Interviewer: The target is an RNA-binding protein from a Planctomycetota bacterium, possibly a single domain of it: MAGSNEISRRDGLTLAQAVKAAGLAETGGQGKFIIREGQIRVNGVPETKPGAQLKVGDRIAMDGEPEWIVTE

The starting nanobody, numbered sequentially, is: QVQLVESGGGLVQAGGSLRLSCAASGFISSTDLVAWYRQAPGKEREWVAAIVEAWGVIRYADSVKGRFTISRDNAKNTVYLQMNSLKPEDTAVYYCNVERLGPGDDSPQYWGQGTQVTVSA

Folding the sequences together gives this model.
């Protein structure tokens, strides 16, 4: 997937929620697993806490997938 | 708990259009992931489209981009899949799916019983 992948945090958004909403995992459980393995980077740095709260401007990445950006 | 009932399937010639509906009974939150999946005979179920209203996310499988549109009508508690420019390879049983996206462990999922779409050459 390419282009302007954006996800609005509005009232709050955890990394696990974003990974699933963005389609980077097939299930919520798989999403938490790949996060805990360090396969997901936030702002270029692996984030292993599925419950990490995301901030506006955060960039979420996984190898082989388009980057997602957190918006308002 | 949520009950989901799909409708709108049928037989259509290639190039045609269909609109699938997924009527929900029970609450669907704006943070729920609402998706369509499909399963062709002898193949594994595959994801088609998804929407998460709260976070402004709408996604499509590459095979349907530009042809299918997912939408949600909160007043009618219904999700739609508008399918245009249908091809024989779109032939499948189409399923509506709702997944609760919570901060805890595995998220509960709810599935409809499916509606058959058949696209003839």
């Amino acid at each position: 997937m390419a282009g302007s992948n954006e996800i609005s945090r509005r009232d709050g958004l955890t990394l696990a929620q974003a990974v699933k909403a963005a389609g980077l995992a097939e299930t919520g459980g798989q999403g938490k697993f790949i996060i805990r393995e360090g396969q997901i980077r936030v702002n270029g740095v692996p984030e292993t806490k599925p419950g990490a709260q995301l901030k506006v401007g955060d960039r979420i990445a996984m190898d082989g997938e388009p980057e997602w950006i957190v918006t308002e | 708990q949520v009950q989901l009932v799909e409708s709108g399937g049928g037989l259509v010639q290639a190039g045609g259009s269909l609109r699938l509906s997924c009527a929900a009974s029970g609450f669907i939150s704006s943070t729920d992931l609402v998706a369509w999946y499909r399963q062709a005979p002898g193949k594994e179920r595959e994801w088609v489209a998804a929407i998460v209203e709260a976070w402004g996310v709408i996604r499509y499988a590459d095979s349907v981009k530009g042809r299918f549109t997912i939408s949600r009508d909160n007043a009618k508690n219904t999700v739609y899949l508008q399918m245009n420019s249908l091809k024989p390879e779109d032939t499948a049983v189409y399923y509506c799916n709702v997944e609760r996206l919570g901060p805890g462990d595995d998220s509960p999922q709810y599935w409809g019983q499916g509606t058959q779409v058949t696209v003839s050459a």

Designer: All structures and outcomes here are computed predictions, untested by experiment.

Interviewer: What does the first trial, Gly56Ser in CDR2, do?

Designer: It is predicted to boost binding, so it enters the parent sequence, the best design so far. Glycine only grazes the target's Glu6, while serine also brushes Ser8 and Arg10. A small polar group may suit that polar edge, though such light contacts explain little.

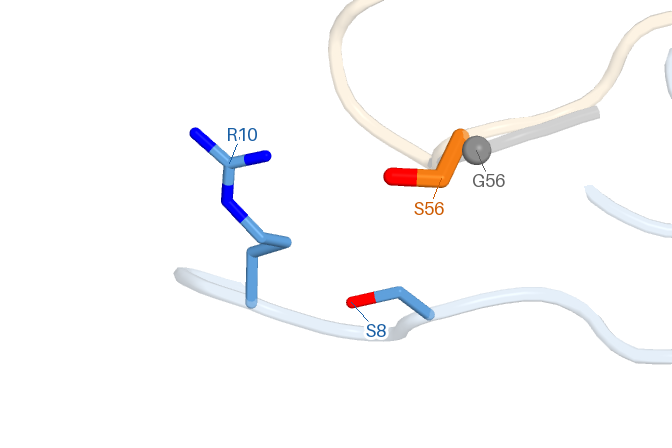
Gly56Ser near target Ser8 and Arg10, with old side chains gray, new ones orange and target residues blue. In every panel, a dashed line is a polar contact in that particular model; a bond that most other predictions lack is treated as absent in the text.

Interviewer: And Leu101Ile, in CDR3?

Designer: The predicted effect is strongly negative. Leucine rests against the target's Lys20 and makes a backbone hydrogen bond to Gln17. With isoleucine the model cannot place the binder reliably, which suggests that shape matters beyond hydrophobicity. Leucine stays.

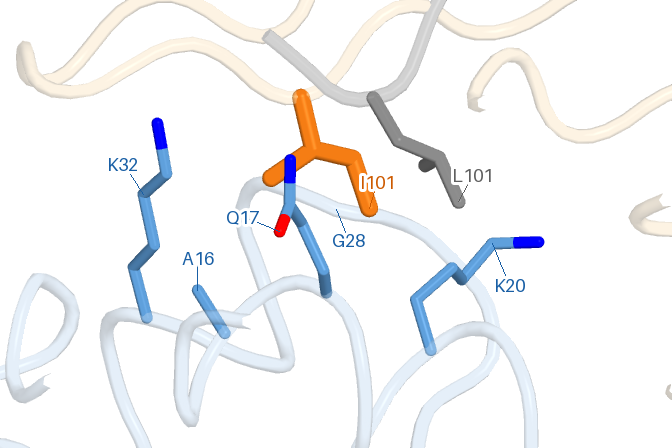
Leu101Ile with target Ala16, Gln17, Lys20, Gly28 and Lys32.

Interviewer: What about Gly104Tyr, in the same loop?

Designer: The predicted effect is neutral, so glycine remains. Its backbone hydrogen bond to the target's Lys32 gives way to tyrosine packing on Gly51, and binder Pro103 gains a backbone bond to Thr14. However, binder Leu33 and Glu99 stop packing on Lys20, and Glu99 loses its bond to Gly28. Gains and losses may cancel.

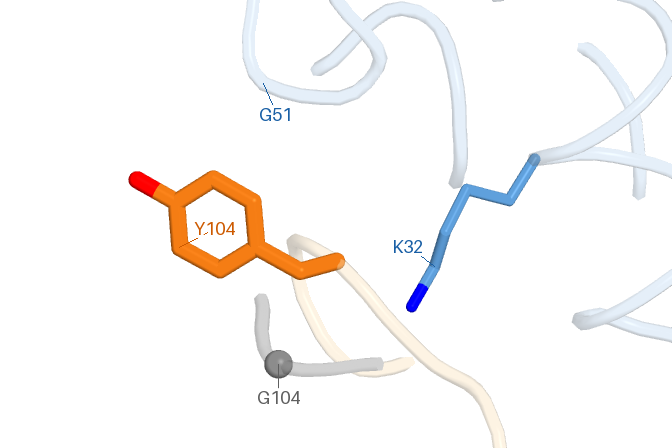
Gly104Tyr with target Lys32 and Gly51.

Interviewer: How does Asp106Glu fare?

Designer: Predicted binding is about the same, and the swap is not kept. Either acid only skims the target's Lys32, so extra length in this CDR3 side chain seems to add nothing.

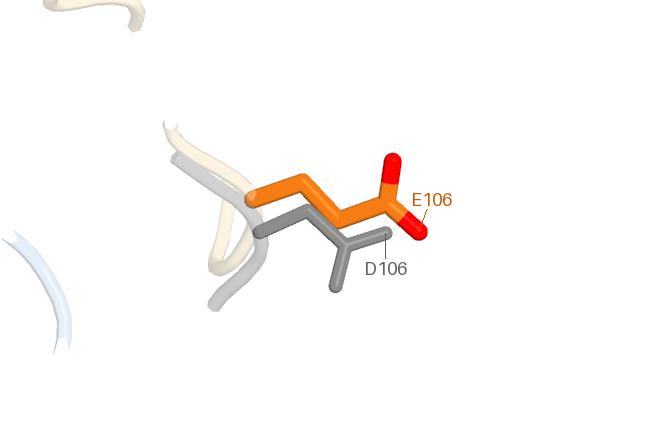
Asp106Glu, with no target residue near enough to draw.

Interviewer: What happens with Leu33Ile, in CDR1?

Designer: It is predicted to diminish binding sharply and is dropped. Both residues lie against the target's Lys20, and binder Trp55 even gains contact with Ala21, so the contacts don't explain the loss.

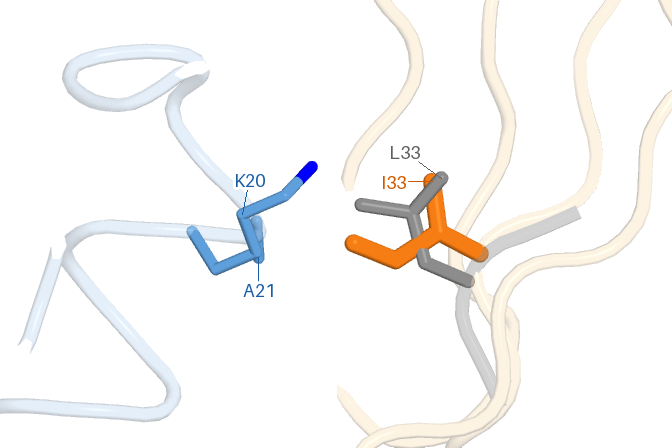
Leu33Ile with target Lys20 and Ala21.

Interviewer: And Val57Ala+Gly104Phe together?

Designer: The predicted effect is strongly negative, and neither is kept. In the parent sequence, CDR2's Val57 fills a hydrophobic patch of target Ile7, Ala21 and Trp68, while Gly104 bonds to Lys32. The variant has no dependable placement. Alanine would cover less of that patch, but this trial cannot separate the swaps.

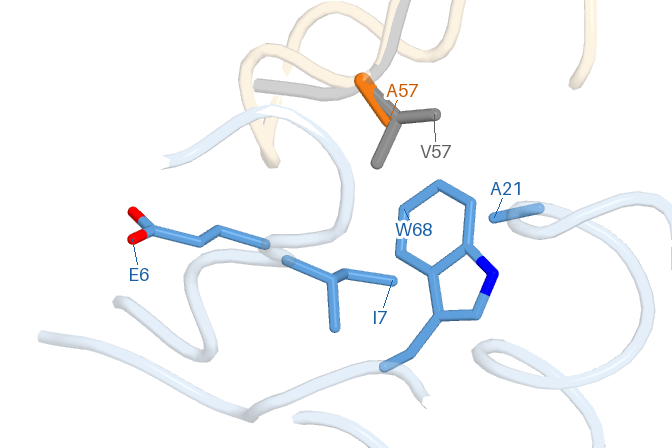
Val57Ala, laid onto the earlier design's pose, with target Glu6, Ile7, Ala21 and Trp68.

Interviewer: What does Glu99Asp do in CDR3?

Designer: It is predicted to diminish binding greatly, so glutamate stays. Glu99 packs on the target's Lys20, forms a salt bridge with it and hydrogen-bonds to the Gly28 backbone. With aspartate, the binding mode becomes uncertain. The charge is the same, but a side chain one carbon shorter probably cannot reach both partners.

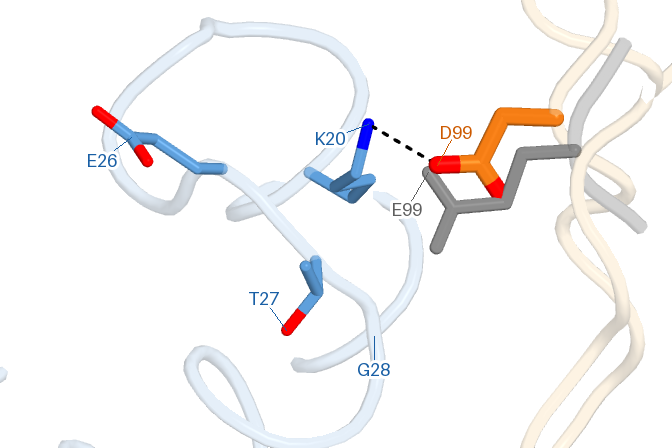
Glu99Asp with target Lys20, Glu26, Thr27 and Gly28.

Interviewer: How about Leu33Pro?

Designer: The predicted effect is heavily negative, and it is rejected. Leucine's contact with the target's Lys20 gives way to an unresolved complex. Proline has little reach and restricts the backbone, either of which could matter.

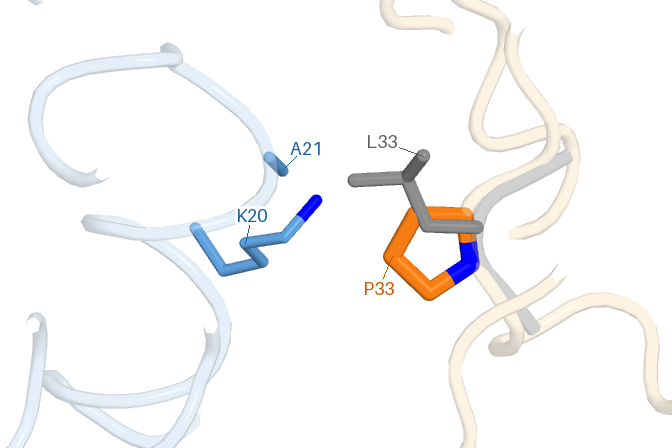
Leu33Pro with target Lys20 and Ala21.

Interviewer: And Leu101Arg?

Designer: It is predicted to diminish binding severely, and leucine is retained. No trustworthy arrangement replaces leucine's contacts with target Gln17 and Lys20. A positive charge beside Lys20 may be unwelcome, but uncharged isoleucine also fares badly, so fit is the likelier common cause.

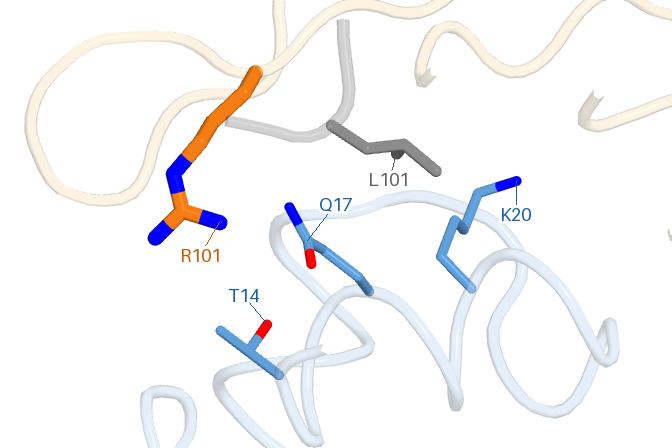
Leu101Arg, laid onto the earlier design's pose, with target Thr14, Gln17 and Lys20.

Interviewer: What comes of Asp105Phe, in CDR3?

Designer: The predicted effect is neutral, leaving the parent sequence unchanged. Aspartate here only brushes the target's Lys32 and Arg36, whereas phenylalanine settles against Ala16, Lys32 and Pro50. The new packing may just offset the loss of a negative charge near basic residues.

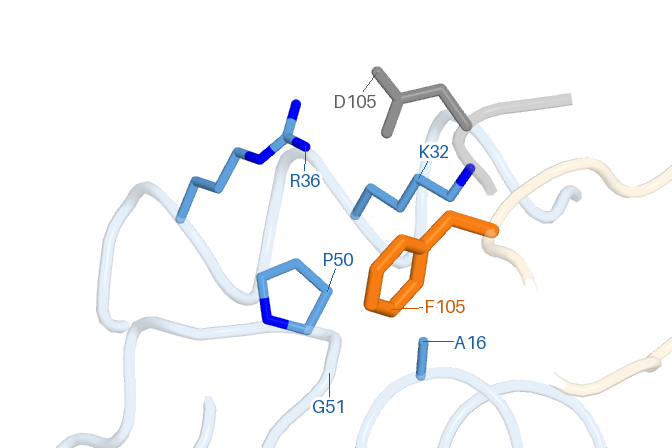
Asp105Phe with target Ala16, Lys32, Arg36, Pro50 and Gly51.

Interviewer: What about Val57Gly?

Designer: The predicted effect is strongly negative, so valine stays. Glycine has no side chain to cover target Ile7, Ala21 and Trp68, and the model finds no convincing complex. This swap acts alone, supporting the idea that the patch needs filling.

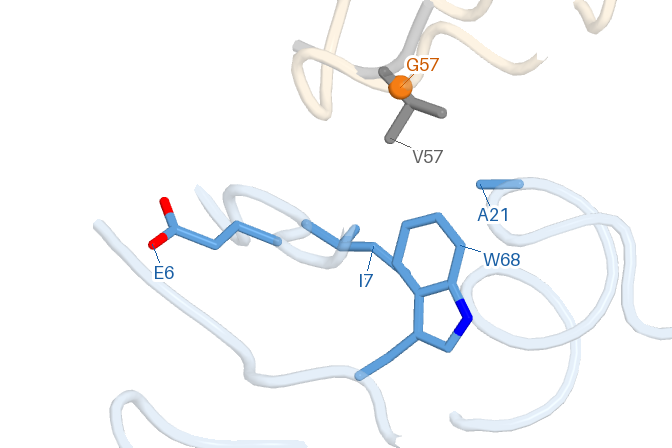
Val57Gly with target Glu6, Ile7, Ala21 and Trp68.

Interviewer: How does Leu33Tyr+Gly104Trp do?

Designer: The pair is predicted to boost binding, and both join the parent sequence. Tyrosine spans the target's Lys20 and Ala21, extending leucine's contact, while tryptophan keeps glycine's backbone bond to Lys32. Binder Arg59 gains a hydrogen bond to the Ala22 backbone, and Glu99 stops packing on Lys20. This trial alone cannot credit either swap.

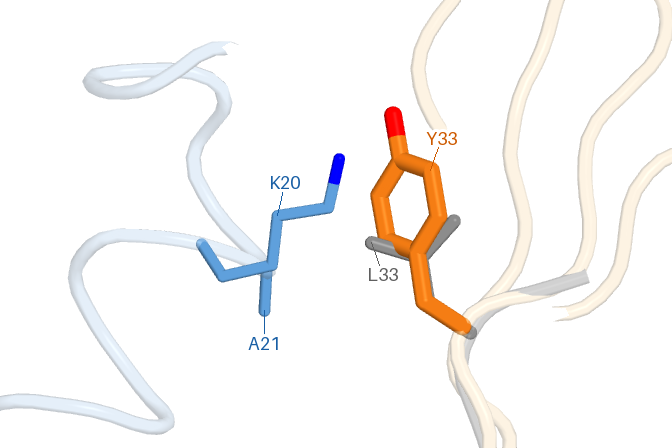
Leu33Tyr with target Lys20 and Ala21.

Interviewer: And Trp55Phe, in CDR2?

Designer: Predicted binding hardly changes, and tryptophan is retained. Phenylalanine preserves the packing on target Ile7, Leu13 and Gln17 and the backbone-to-backbone bond with Ser8. It loses the packing on Ser8 and Arg9 and the hydrogen bond to Gly12's backbone, so the shared contacts seem to matter most.

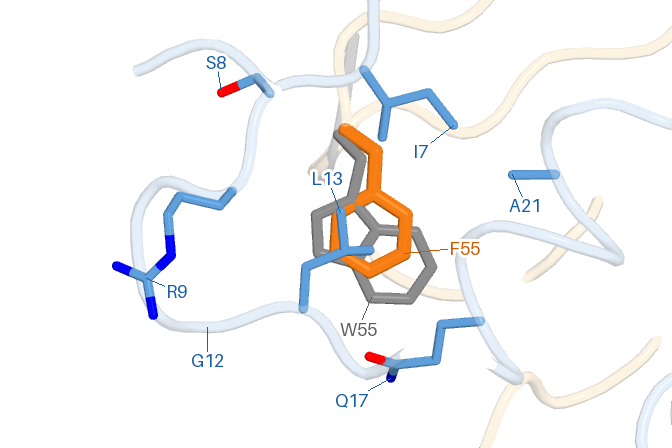
Trp55Phe with target Ile7, Ser8, Arg9, Gly12, Leu13, Gln17 and Ala21.

Interviewer: What does Glu53Tyr do in that loop?

Designer: It is predicted to diminish binding sharply and is discarded. Glutamate only grazes the target's Arg10, yet with tyrosine the binder's placement is uncertain. Lost charge attraction or a disturbed loop is possible, but the contacts don't settle it.

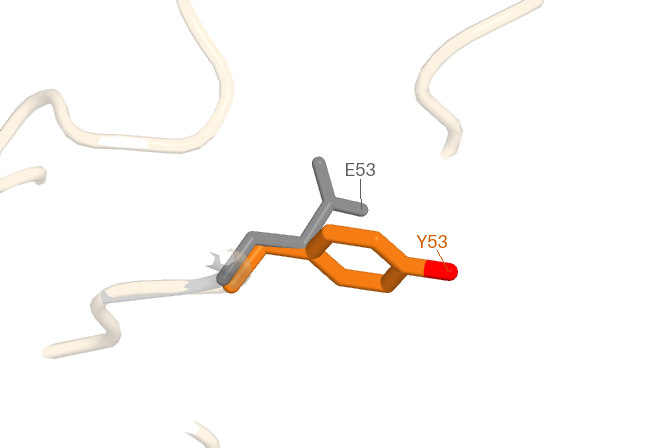
Glu53Tyr, with no target residue near enough to draw.

Interviewer: How about Ser107Leu, in CDR3?

Designer: The predicted effect is negative, so serine stays. It lightly touches the target's Gly28 and Gly29, while leucine makes no lasting contact. A small polar residue may fit better beside that glycine pair.

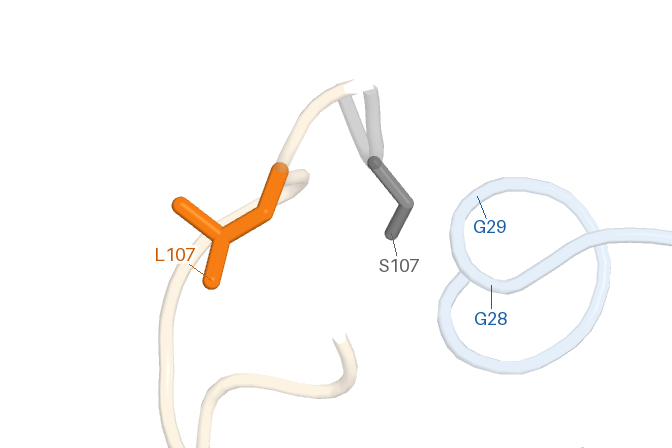
Ser107Leu with target Gly28 and Gly29.

Interviewer: And Leu101Asn?

Designer: The predicted effect is strongly negative, and it is not kept. Leucine lies along the target's Lys20, whereas asparagine yields no reliable complex. Together with isoleucine and arginine, this suggests the site needs both leucine's shape and its nonpolar surface.

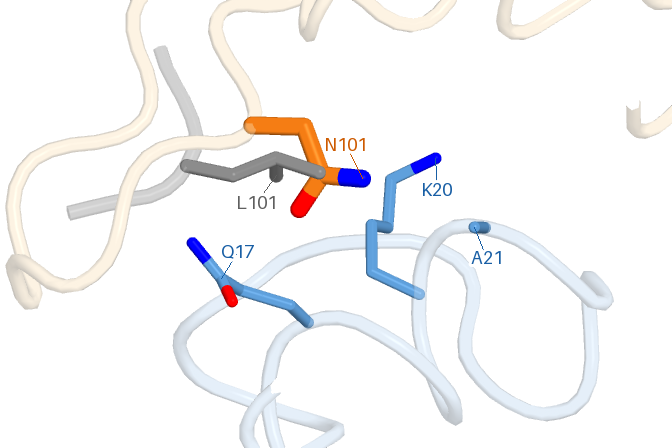
Leu101Asn with target Gln17, Lys20 and Ala21.

Interviewer: What happens with Arg59His, in CDR2?

Designer: It is predicted to diminish binding greatly, so arginine remains. Histidine still touches the target's Trp68 but loses both the packing on Ala22 and the bond to its backbone, probably for lack of reach. Binder Glu99 regains packing on Lys20 and Asp105 forms a salt bridge with Lys32, without making up the loss.

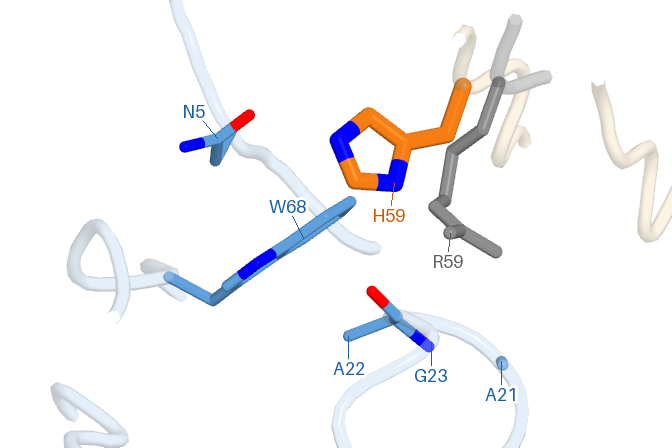
Arg59His with target Asn5, Ala21, Ala22, Gly23 and Trp68.

Interviewer: What about Ser56Gln?

Designer: The predicted effect is neutral, and serine stays. In the current parent sequence it hydrogen-bonds to the target's Arg10, while glutamine leans on Ser8 instead. The trade looks roughly even.

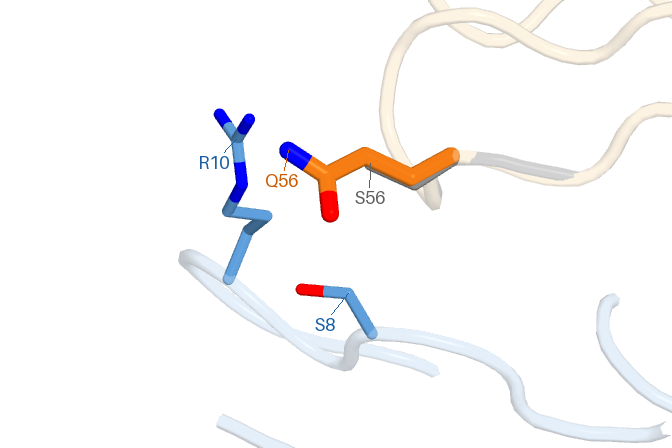
Ser56Gln with target Ser8 and Arg10.

Interviewer: And Trp104Gly?

Designer: This reversal is predicted to boost binding and is kept. Both residues bond to the target's Lys32 through the backbone, so the contacts don't explain the gain, though glycine may let the loop relax. With tryptophan gone, the earlier pair's benefit can be traced to Tyr33.

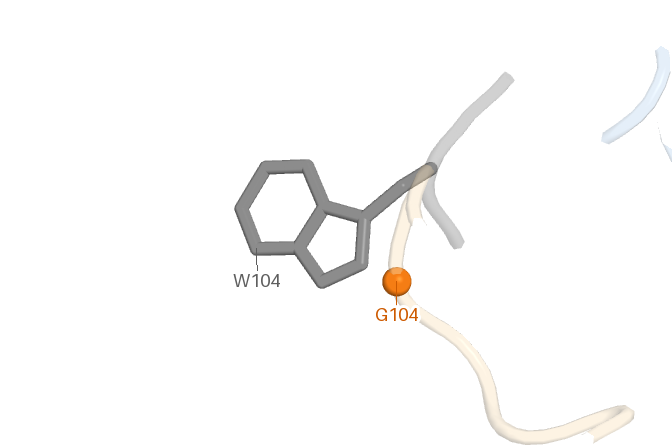
Trp104Gly, with the old binder laid onto the new pose and no target residue near enough to draw.

Interviewer: Which design is best overall?

Designer: The one carrying Leu33Tyr+Gly56Ser, with a confidently modelled interface and far better predicted binding than the start: QVQLVESGGGLVQAGGSLRLSCAASGFISSTDYVAWYRQAPGKEREWVAAIVEAWSVIRYADSVKGRFTISRDNAKNTVYLQMNSLKPEDTAVYYCNVERLGPGDDSPQYWGQGTQVTVSA

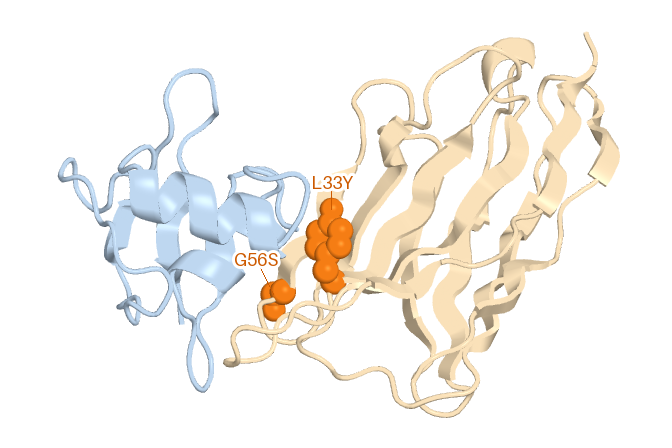
The final complex, with the target pale blue, the binder pale orange and side chains that differ from the start as orange spheres.

Interviewer: What does this target want from a binder?

Designer: The predictions favor close packing around the target's helical Lys20 and Ala21. On the binder, that means tyrosine at 33, leucine at 101, and glutamate at 99, long enough to reach Lys20 and the Gly28 backbone. They also favor valine at 57 over target Ile7, Ala21 and Trp68, an aromatic ring at 55 against Ile7, Leu13 and Gln17, and arginine at 59 reaching the Ala22 backbone.

At the binder's edges, they favor serine or glutamine at 56, glutamate at 53, serine at 107 and glycine at 104, whose backbone suffices to engage target Lys32. Positions 105 and 106 look more tolerant. They disfavor shortening the side chains at 57, 59 or 99, and treating similar residues as interchangeable: even isoleucine for leucine at 33 or 101 carries a large predicted cost.